The target was archaeal elongation factor 1-beta, a protein involved in translation. The binder was a 121-residue nanobody, numbered sequentially along its chain rather than by an antibody scheme.

Target sequence: MELNVVTTLRIMPTDPGIDLESIKEDLEEIVKQFGKIHKTEVKPVAFGLNSLEVVILLNDSKGGMEEIESRVRGLNGVGSVEVIDISRL

Starting nanobody: QVQLVESGGGLVQPGGSLRLSCAASGITFRDSILGWYRQAPGKQRELVARSLDDDTTQYADSVKGRFTISRDNDKSTVYLQMNSLKPEDTAVYYCNILDYIEGTGRLRDSWGQGTQVTVSS

Computed backbone of the complex, before any changes:
């Protein structure tokens, strides 16, 4: 599978108490079906709340990106998912 | 500012070898996606090799087994070892670096000026 798209997702948890490592582990299971995680970063947003930013490499076949976004939005503890960058390699 | 400097091109006989280097400054090299592209006269620029990370590389079918991309994160340098060169490999070779801009979540696409490789029978 040729990895030819790079994208950055920003994932916001529902509350400050949510375990971002659990979200990251679940994300890894989702993404490995379509590509690979290149980099993750925990970023403070405000007042004890952190976001998870993830750079993902994937193939540009139809449905891959949409499927990832849909599954990630369905994870326990995920409040929102934003695509903040997308580029073809 | 980001600066990419290619070197190592030149004139070589068929079957010969060259090693291209691309030294980068102004970026966080370790997390970068590194690539070598080439453009022959009258053709579109094409991917030759890409290093996605320390463990993952991609190659064009036409160069598999002959070319090797490698990276030296300490020297912020990407290499292309080109063996068994053919006249069809004649082109201007460009390095490409896609680096993560800290604090933004965005990737920056940077290109070198190119280095000529000529394989003459």

The site lay mostly on the target's beta strands, where hydrophobic V6, V55 and L57 were accompanied by charged K36, K39 and D85, with L3 and L89 contributed by loops. All three CDRs of the nanobody touched it. Every structure and every effect on binding here was a computational judgment of a modelled interface, not a measurement. Each mutant was compared with the parent sequence, meaning the best design up to that point.

## Mutant 1: L107F

L107F, when placed in the starting nanobody, shifted predicted binding favorably. In CDR3, leucine had rested against target V6 and made a backbone hydrogen bond to D85. Phenylalanine kept both and also reached target V55, probably covering the hydrophobic strand surface more fully. Binder Y100 lost its hydrogen bond to target E53, but the mutant came out ahead and became the parent sequence.

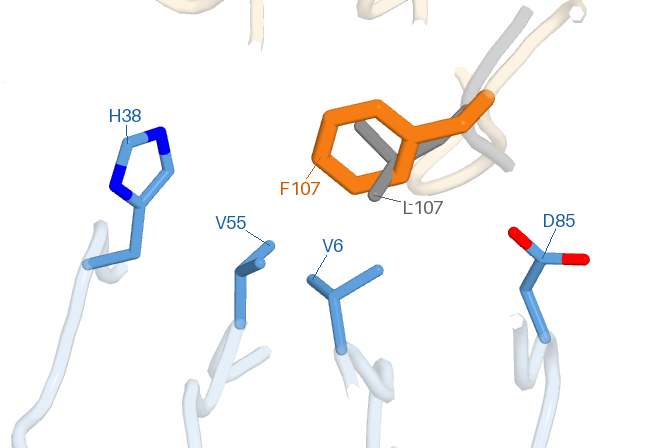
L107F near target V6, H38, V55 and D85, with the old side chain in gray, the new one in orange and target residues in blue. The close-ups each come from a single predicted structure, whose polar contacts are dashed; the text goes by what most predictions agree on, which may be fewer bonds.

## Mutant 2: R106K

In terms of predicted binding, R106K put the nanobody on par with the parent sequence. The CDR3 arginine had lain against target I84 and D85 and hydrogen-bonded to the I84 backbone. Lysine retained only the D85 contact, so the interactions with I84 seemed dispensable. The parent kept R106.

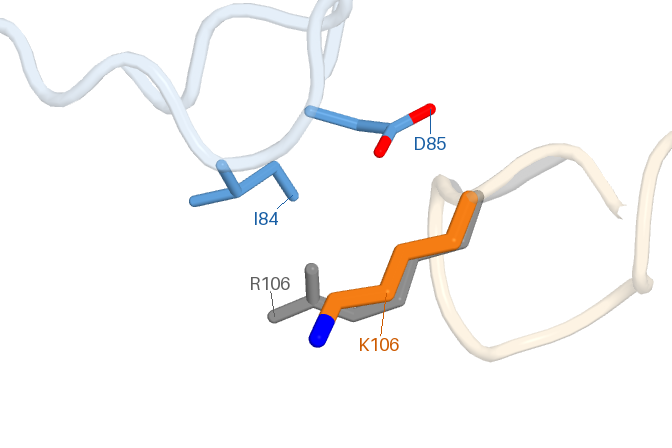
R106K beside target I84 and D85.

## Mutant 3: Y100W

Y100W was likely a setback for binding, and was dropped. The CDR3 tyrosine had touched target K39 and V55 and hydrogen-bonded to E41, and tryptophan kept only the packing. Binder L98 gained contact with target L89, but R106 and F107 lost their hydrogen bonds to target I84 and D85. The bulkier ring may have pushed CDR3 out of position.

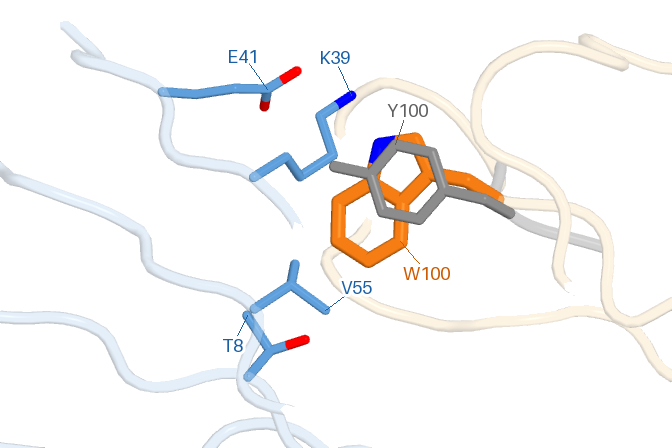
Y100W among target T8, K39, E41 and V55.

## Mutant 4: Y100A

Y100A left predicted binding about where it was. Alanine gave up all of the tyrosine's interactions with target K39, V55 and E41, while binder F107 gained packing against target T7 and D85. Better seating of F107 may have offset the loss. The parent sequence was unchanged.

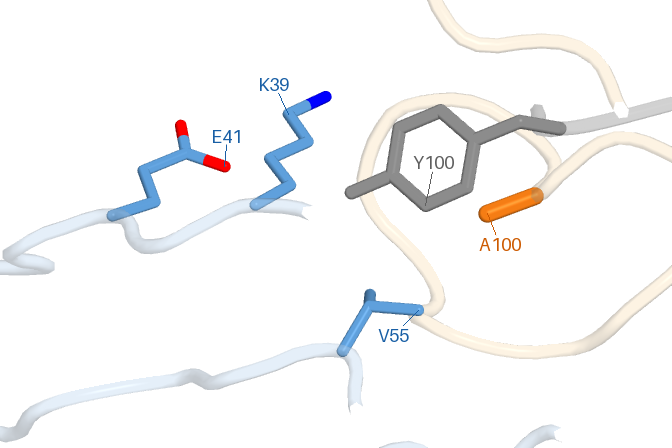
Y100A near target K39, E41 and V55.

## Mutant 5: F107W

For binding the target, F107W presumably made the nanobody far inferior to the parent sequence. Tryptophan still met target V6 and V55 and added H38, but the backbone hydrogen bond to D85 disappeared. So did the binder's links from I33 to target V6, Y100 to E41 and G105 to T8. The ring seemed too large to fit without disturbing its neighbors, and F107 stayed.

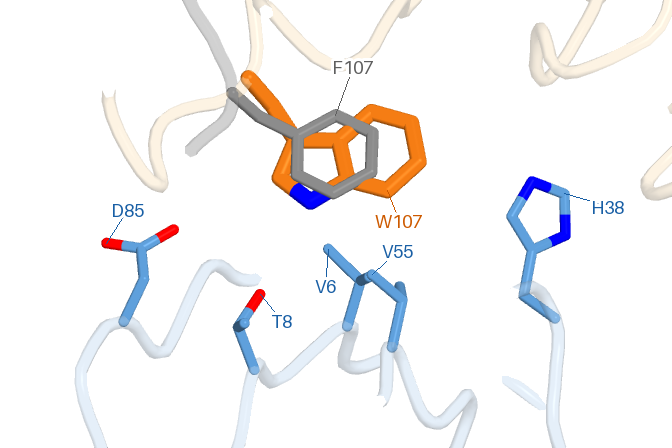
F107W with target V6, T8, H38, V55 and D85.

## Mutant 6: L52N

L52N was likely a major setback and was discarded. The CDR2 leucine had nestled against target L3 and L57. With asparagine, the nanobody could not be placed on the target reliably, so there were no new contacts to compare. A polar amide was probably a poor partner for those leucines.

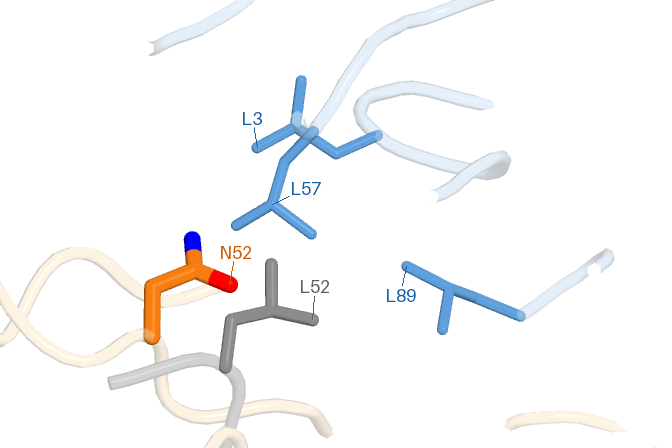
L52N near target L3, L57 and L89.

## Mutant 7: I33V

Placing I33V in the parent sequence made little difference to computed binding. The CDR1 isoleucine had contacted target V6 and L89, whereas valine only grazed L57 and L89. A slightly shorter branched hydrophobe apparently sufficed, but offered no advantage, and I33 was retained.

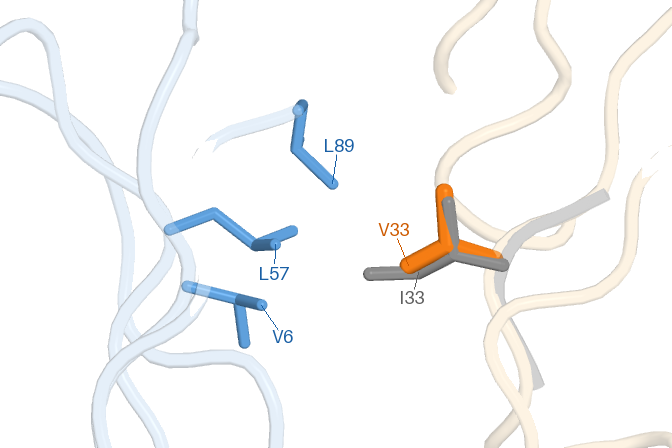
I33V facing target V6, L57 and L89.

## Mutant 8: E102D

With E102D, the nanobody was expected to bind about as well as the parent sequence. Both acids at this CDR3 position formed a salt bridge with target K39 while sitting near the like charge of E41. Shortening the side chain thus left attraction and repulsion in place, although binder L52 lost contact with target L57. The mutation was not kept.

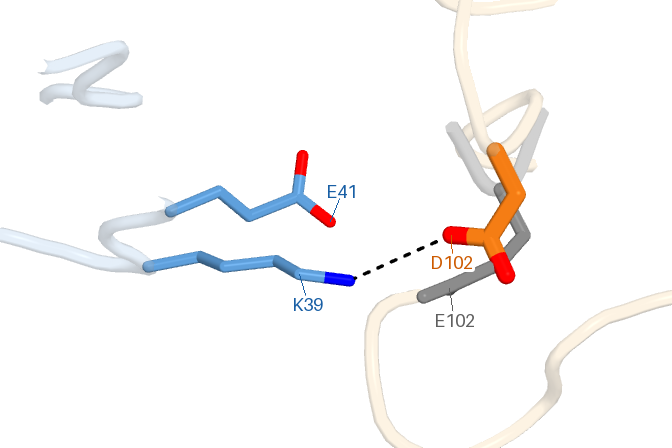
E102D beside target K39 and E41.

## Mutant 9: D109R

D109R was likely an improvement in binding. The CDR3 aspartate had made no lasting contact, but the longer arginine reached the backbone of target R88 and hydrogen-bonded to it. Binder R50 also gained a hydrogen bond to the backbone of target L89. These bonds plausibly secured the target's C-terminal end, and R109 joined F107 in the parent sequence.

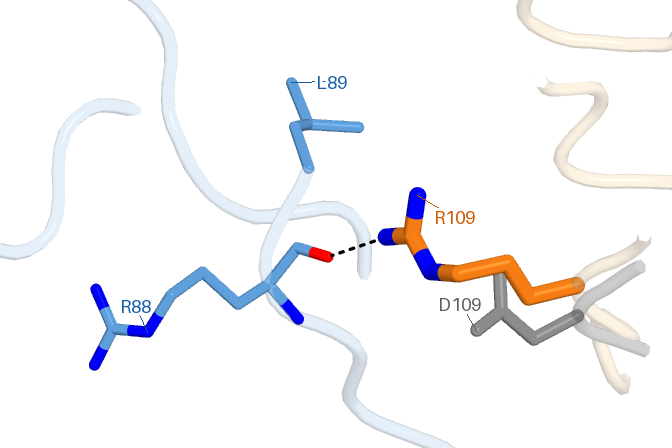
D109R near target R88 and L89.

## Mutant 10: Y100V

Y100V, added to this new parent, shifted predicted binding favorably and was carried forward. Valine merely brushed target V55, abandoning the tyrosine's contacts with K39 and E41. Binder F107 meanwhile spread onto target T7, D85 and I86. The salt bridges from binder E102 to target K39 and from R106 to D85 were lost, but E102 also escaped the like charge of E41.

As with alanine, a smaller residue seemed to let F107 settle. Valine may have done better by keeping some hydrophobic bulk, though the two were tested in different parents.

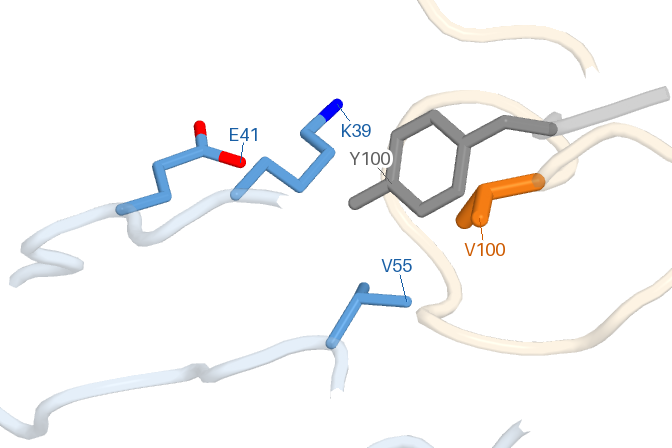
Y100V near target K39, E41 and V55.

## Mutant 11: L52S

L52S presumably left the nanobody a poorer binder than the parent sequence. Leucine had been in contact with target L3, L57 and L89, while serine only skimmed H38 and L57. Binder D31 also stopped packing against target K39. Like asparagine, serine pointed to a need for a hydrophobic side chain here, and L52 stayed.

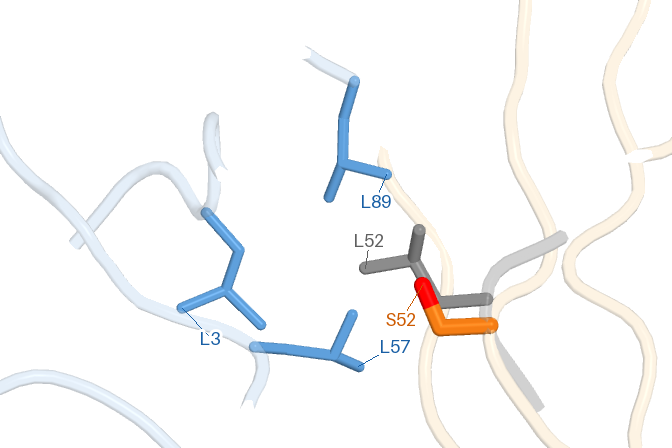
L52S with target L3, L57 and L89.

## Mutant 12: F107W

F107W, now alongside V100 and R109, was likely a large setback. Tryptophan kept the backbone hydrogen bond to target D85 and added a hydrogen bond to T8, but lost phenylalanine's contacts with T7 and I86. Binder R106 also let go of the target's I84 backbone. A smaller residue at 100 apparently had not made room for the larger ring, and the mutant was dropped.

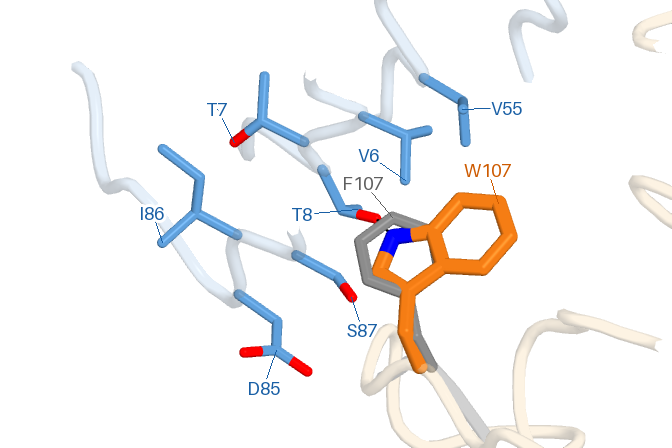
F107W among target V6, T7, T8, V55, D85, I86 and S87.

## Mutant 13: F107N

F107N moved predicted binding sharply in the unfavorable direction and was rejected. Asparagine stayed against target D85 and S87 and hydrogen-bonded to both, but left V6, T7, V55 and I86. Binder L98 and V100 picked up target V6 and V55, respectively, without rescuing the mutant. Polar bonding seemed a poor substitute for the ring's hydrophobic coverage.

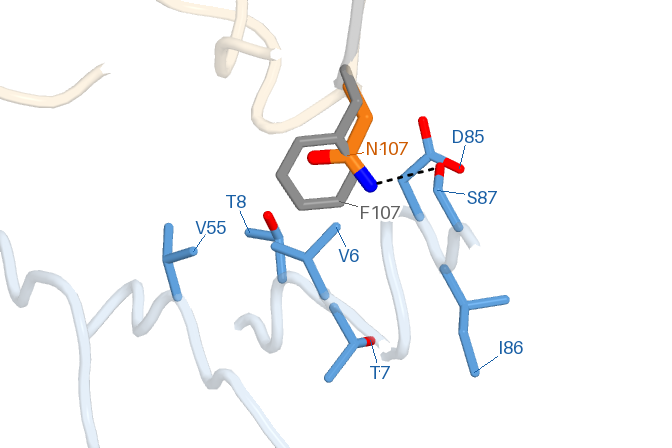
F107N among target V6, T7, T8, V55, D85, I86 and S87.

## Mutant 14: D53Q

In predicted binding, D53Q made the nanobody far inferior to the parent sequence, which kept D53. The CDR2 aspartate had formed a salt bridge with target K36. Neutral glutamine instead lay against H38 and hydrogen-bonded to its backbone, while binder D54 took over K36.

Binder I33 traded target V6 for H38, L52 lost L3 and L89, and F107 gained T8. The substitute salt bridge may have drawn the binder off its hydrophobic footing.

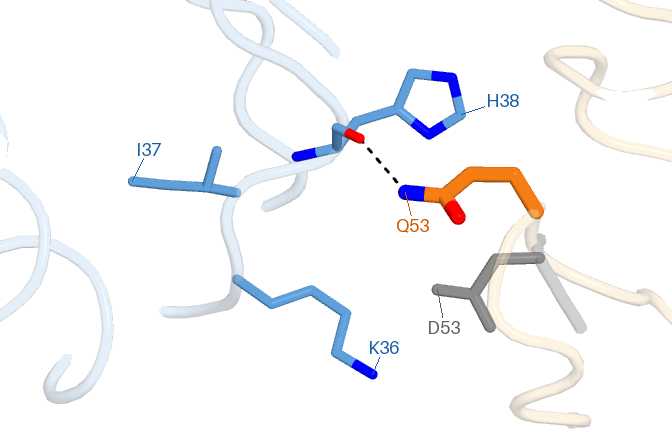
D53Q beside target K36, I37 and H38.

## Mutant 15: I33G

I33G was likely a severe setback for binding and was not kept. Without a side chain, this CDR1 position lost target V6 and L89, and binder L52 lost target L57. Valine had been tolerated, so complete removal probably opened a gap in the hydrophobic contact or loosened the local backbone.

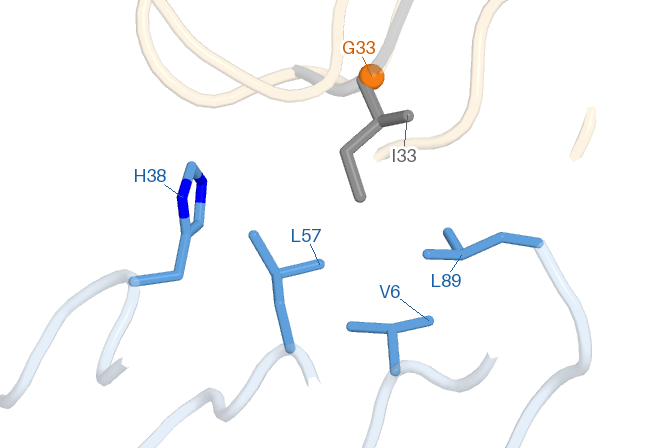
I33G near target V6, H38, L57 and L89.

## Mutant 16: R106H

R106H left modelled binding essentially unchanged, and the parent sequence stood. Histidine leaned on target I84 in place of arginine's hydrogen bond to that backbone and its contact with D85. Together with the lysine result, this suggested that the position did not depend on arginine.

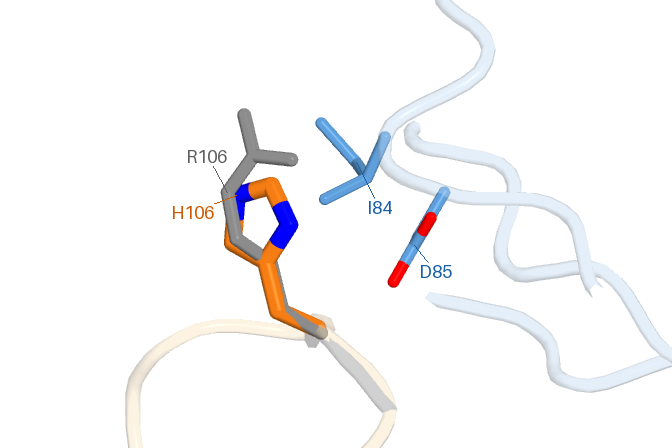
R106H beside target I84 and D85.

## Mutant 17: D53K

D53K presumably made the nanobody a much weaker binder than the parent sequence, and was discarded. Lysine could not pair with target K36 and lay against H38 instead. Again binder D54 took the salt bridge, while I33 lost target V6 and L52 lost L89. Neutral glutamine had behaved similarly, so losing the acid probably mattered more than adding a positive charge.

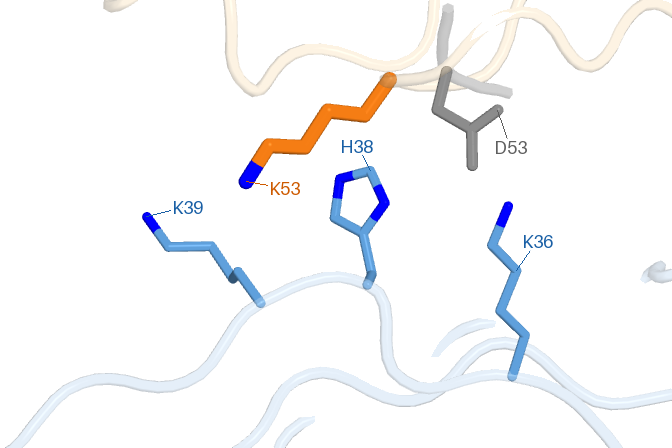
D53K near target K36, H38 and K39.

## Mutant 18: G103R

G103R was likely a wash for binding. Glycine and arginine alike made only glancing contact with target K43 from CDR3. Binder V100 gained packing with target V55, and E102 gained a backbone hydrogen bond to K43 but returned near the like charge of E41. These changes may have cancelled out, and G103 remained.

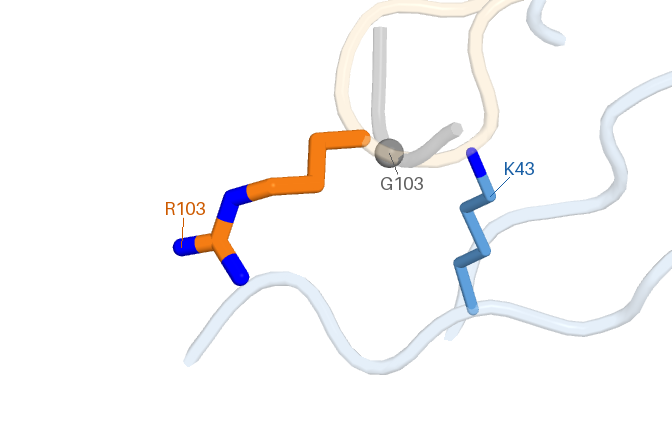
G103R near target K43.

## The resulting design

The best design overall was mutant 10, carrying Y100V+L107F+D109R. Its interface was modelled with confidence, and it was predicted to bind far better than the starting nanobody.

Final sequence: QVQLVESGGGLVQPGGSLRLSCAASGITFRDSILGWYRQAPGKQRELVARSLDDDTTQYADSVKGRFTISRDNDKSTVYLQMNSLKPEDTAVYYCNILDVIEGTGRFRRSWGQGTQVTVSS

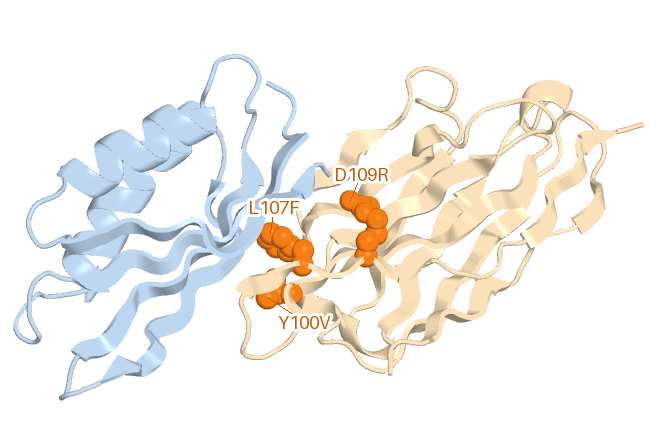
The final complex, with the target in pale blue, the nanobody in pale orange and side chains that differ from the start as orange spheres.

## What the target wanted

The predictions favored hydrophobic side chains of the appropriate size over the target's strands. Phenylalanine at binder position 107 covered target V6, V55 and their neighbors, outperforming leucine, oversized tryptophan and polar asparagine. Binder 52 called for leucine rather than a small polar residue against target L3, L57 and L89. Binder 33 accepted isoleucine or valine, but not glycine. At binder 100, valine was favored over tyrosine and tryptophan was disfavored, apparently because less bulk helped F107 settle.

Around this core, the predictions favored aspartate at binder 53, paired with target K36, and arginine at 109, reaching the backbone of target R88. Binder 102, 103 and 106 tolerated the substitutions tried. The main things to avoid were crowding CDR3 with tryptophan, stripping hydrophobic side chains from the core and removing the acid at 53, even when the replacement made new hydrogen bonds.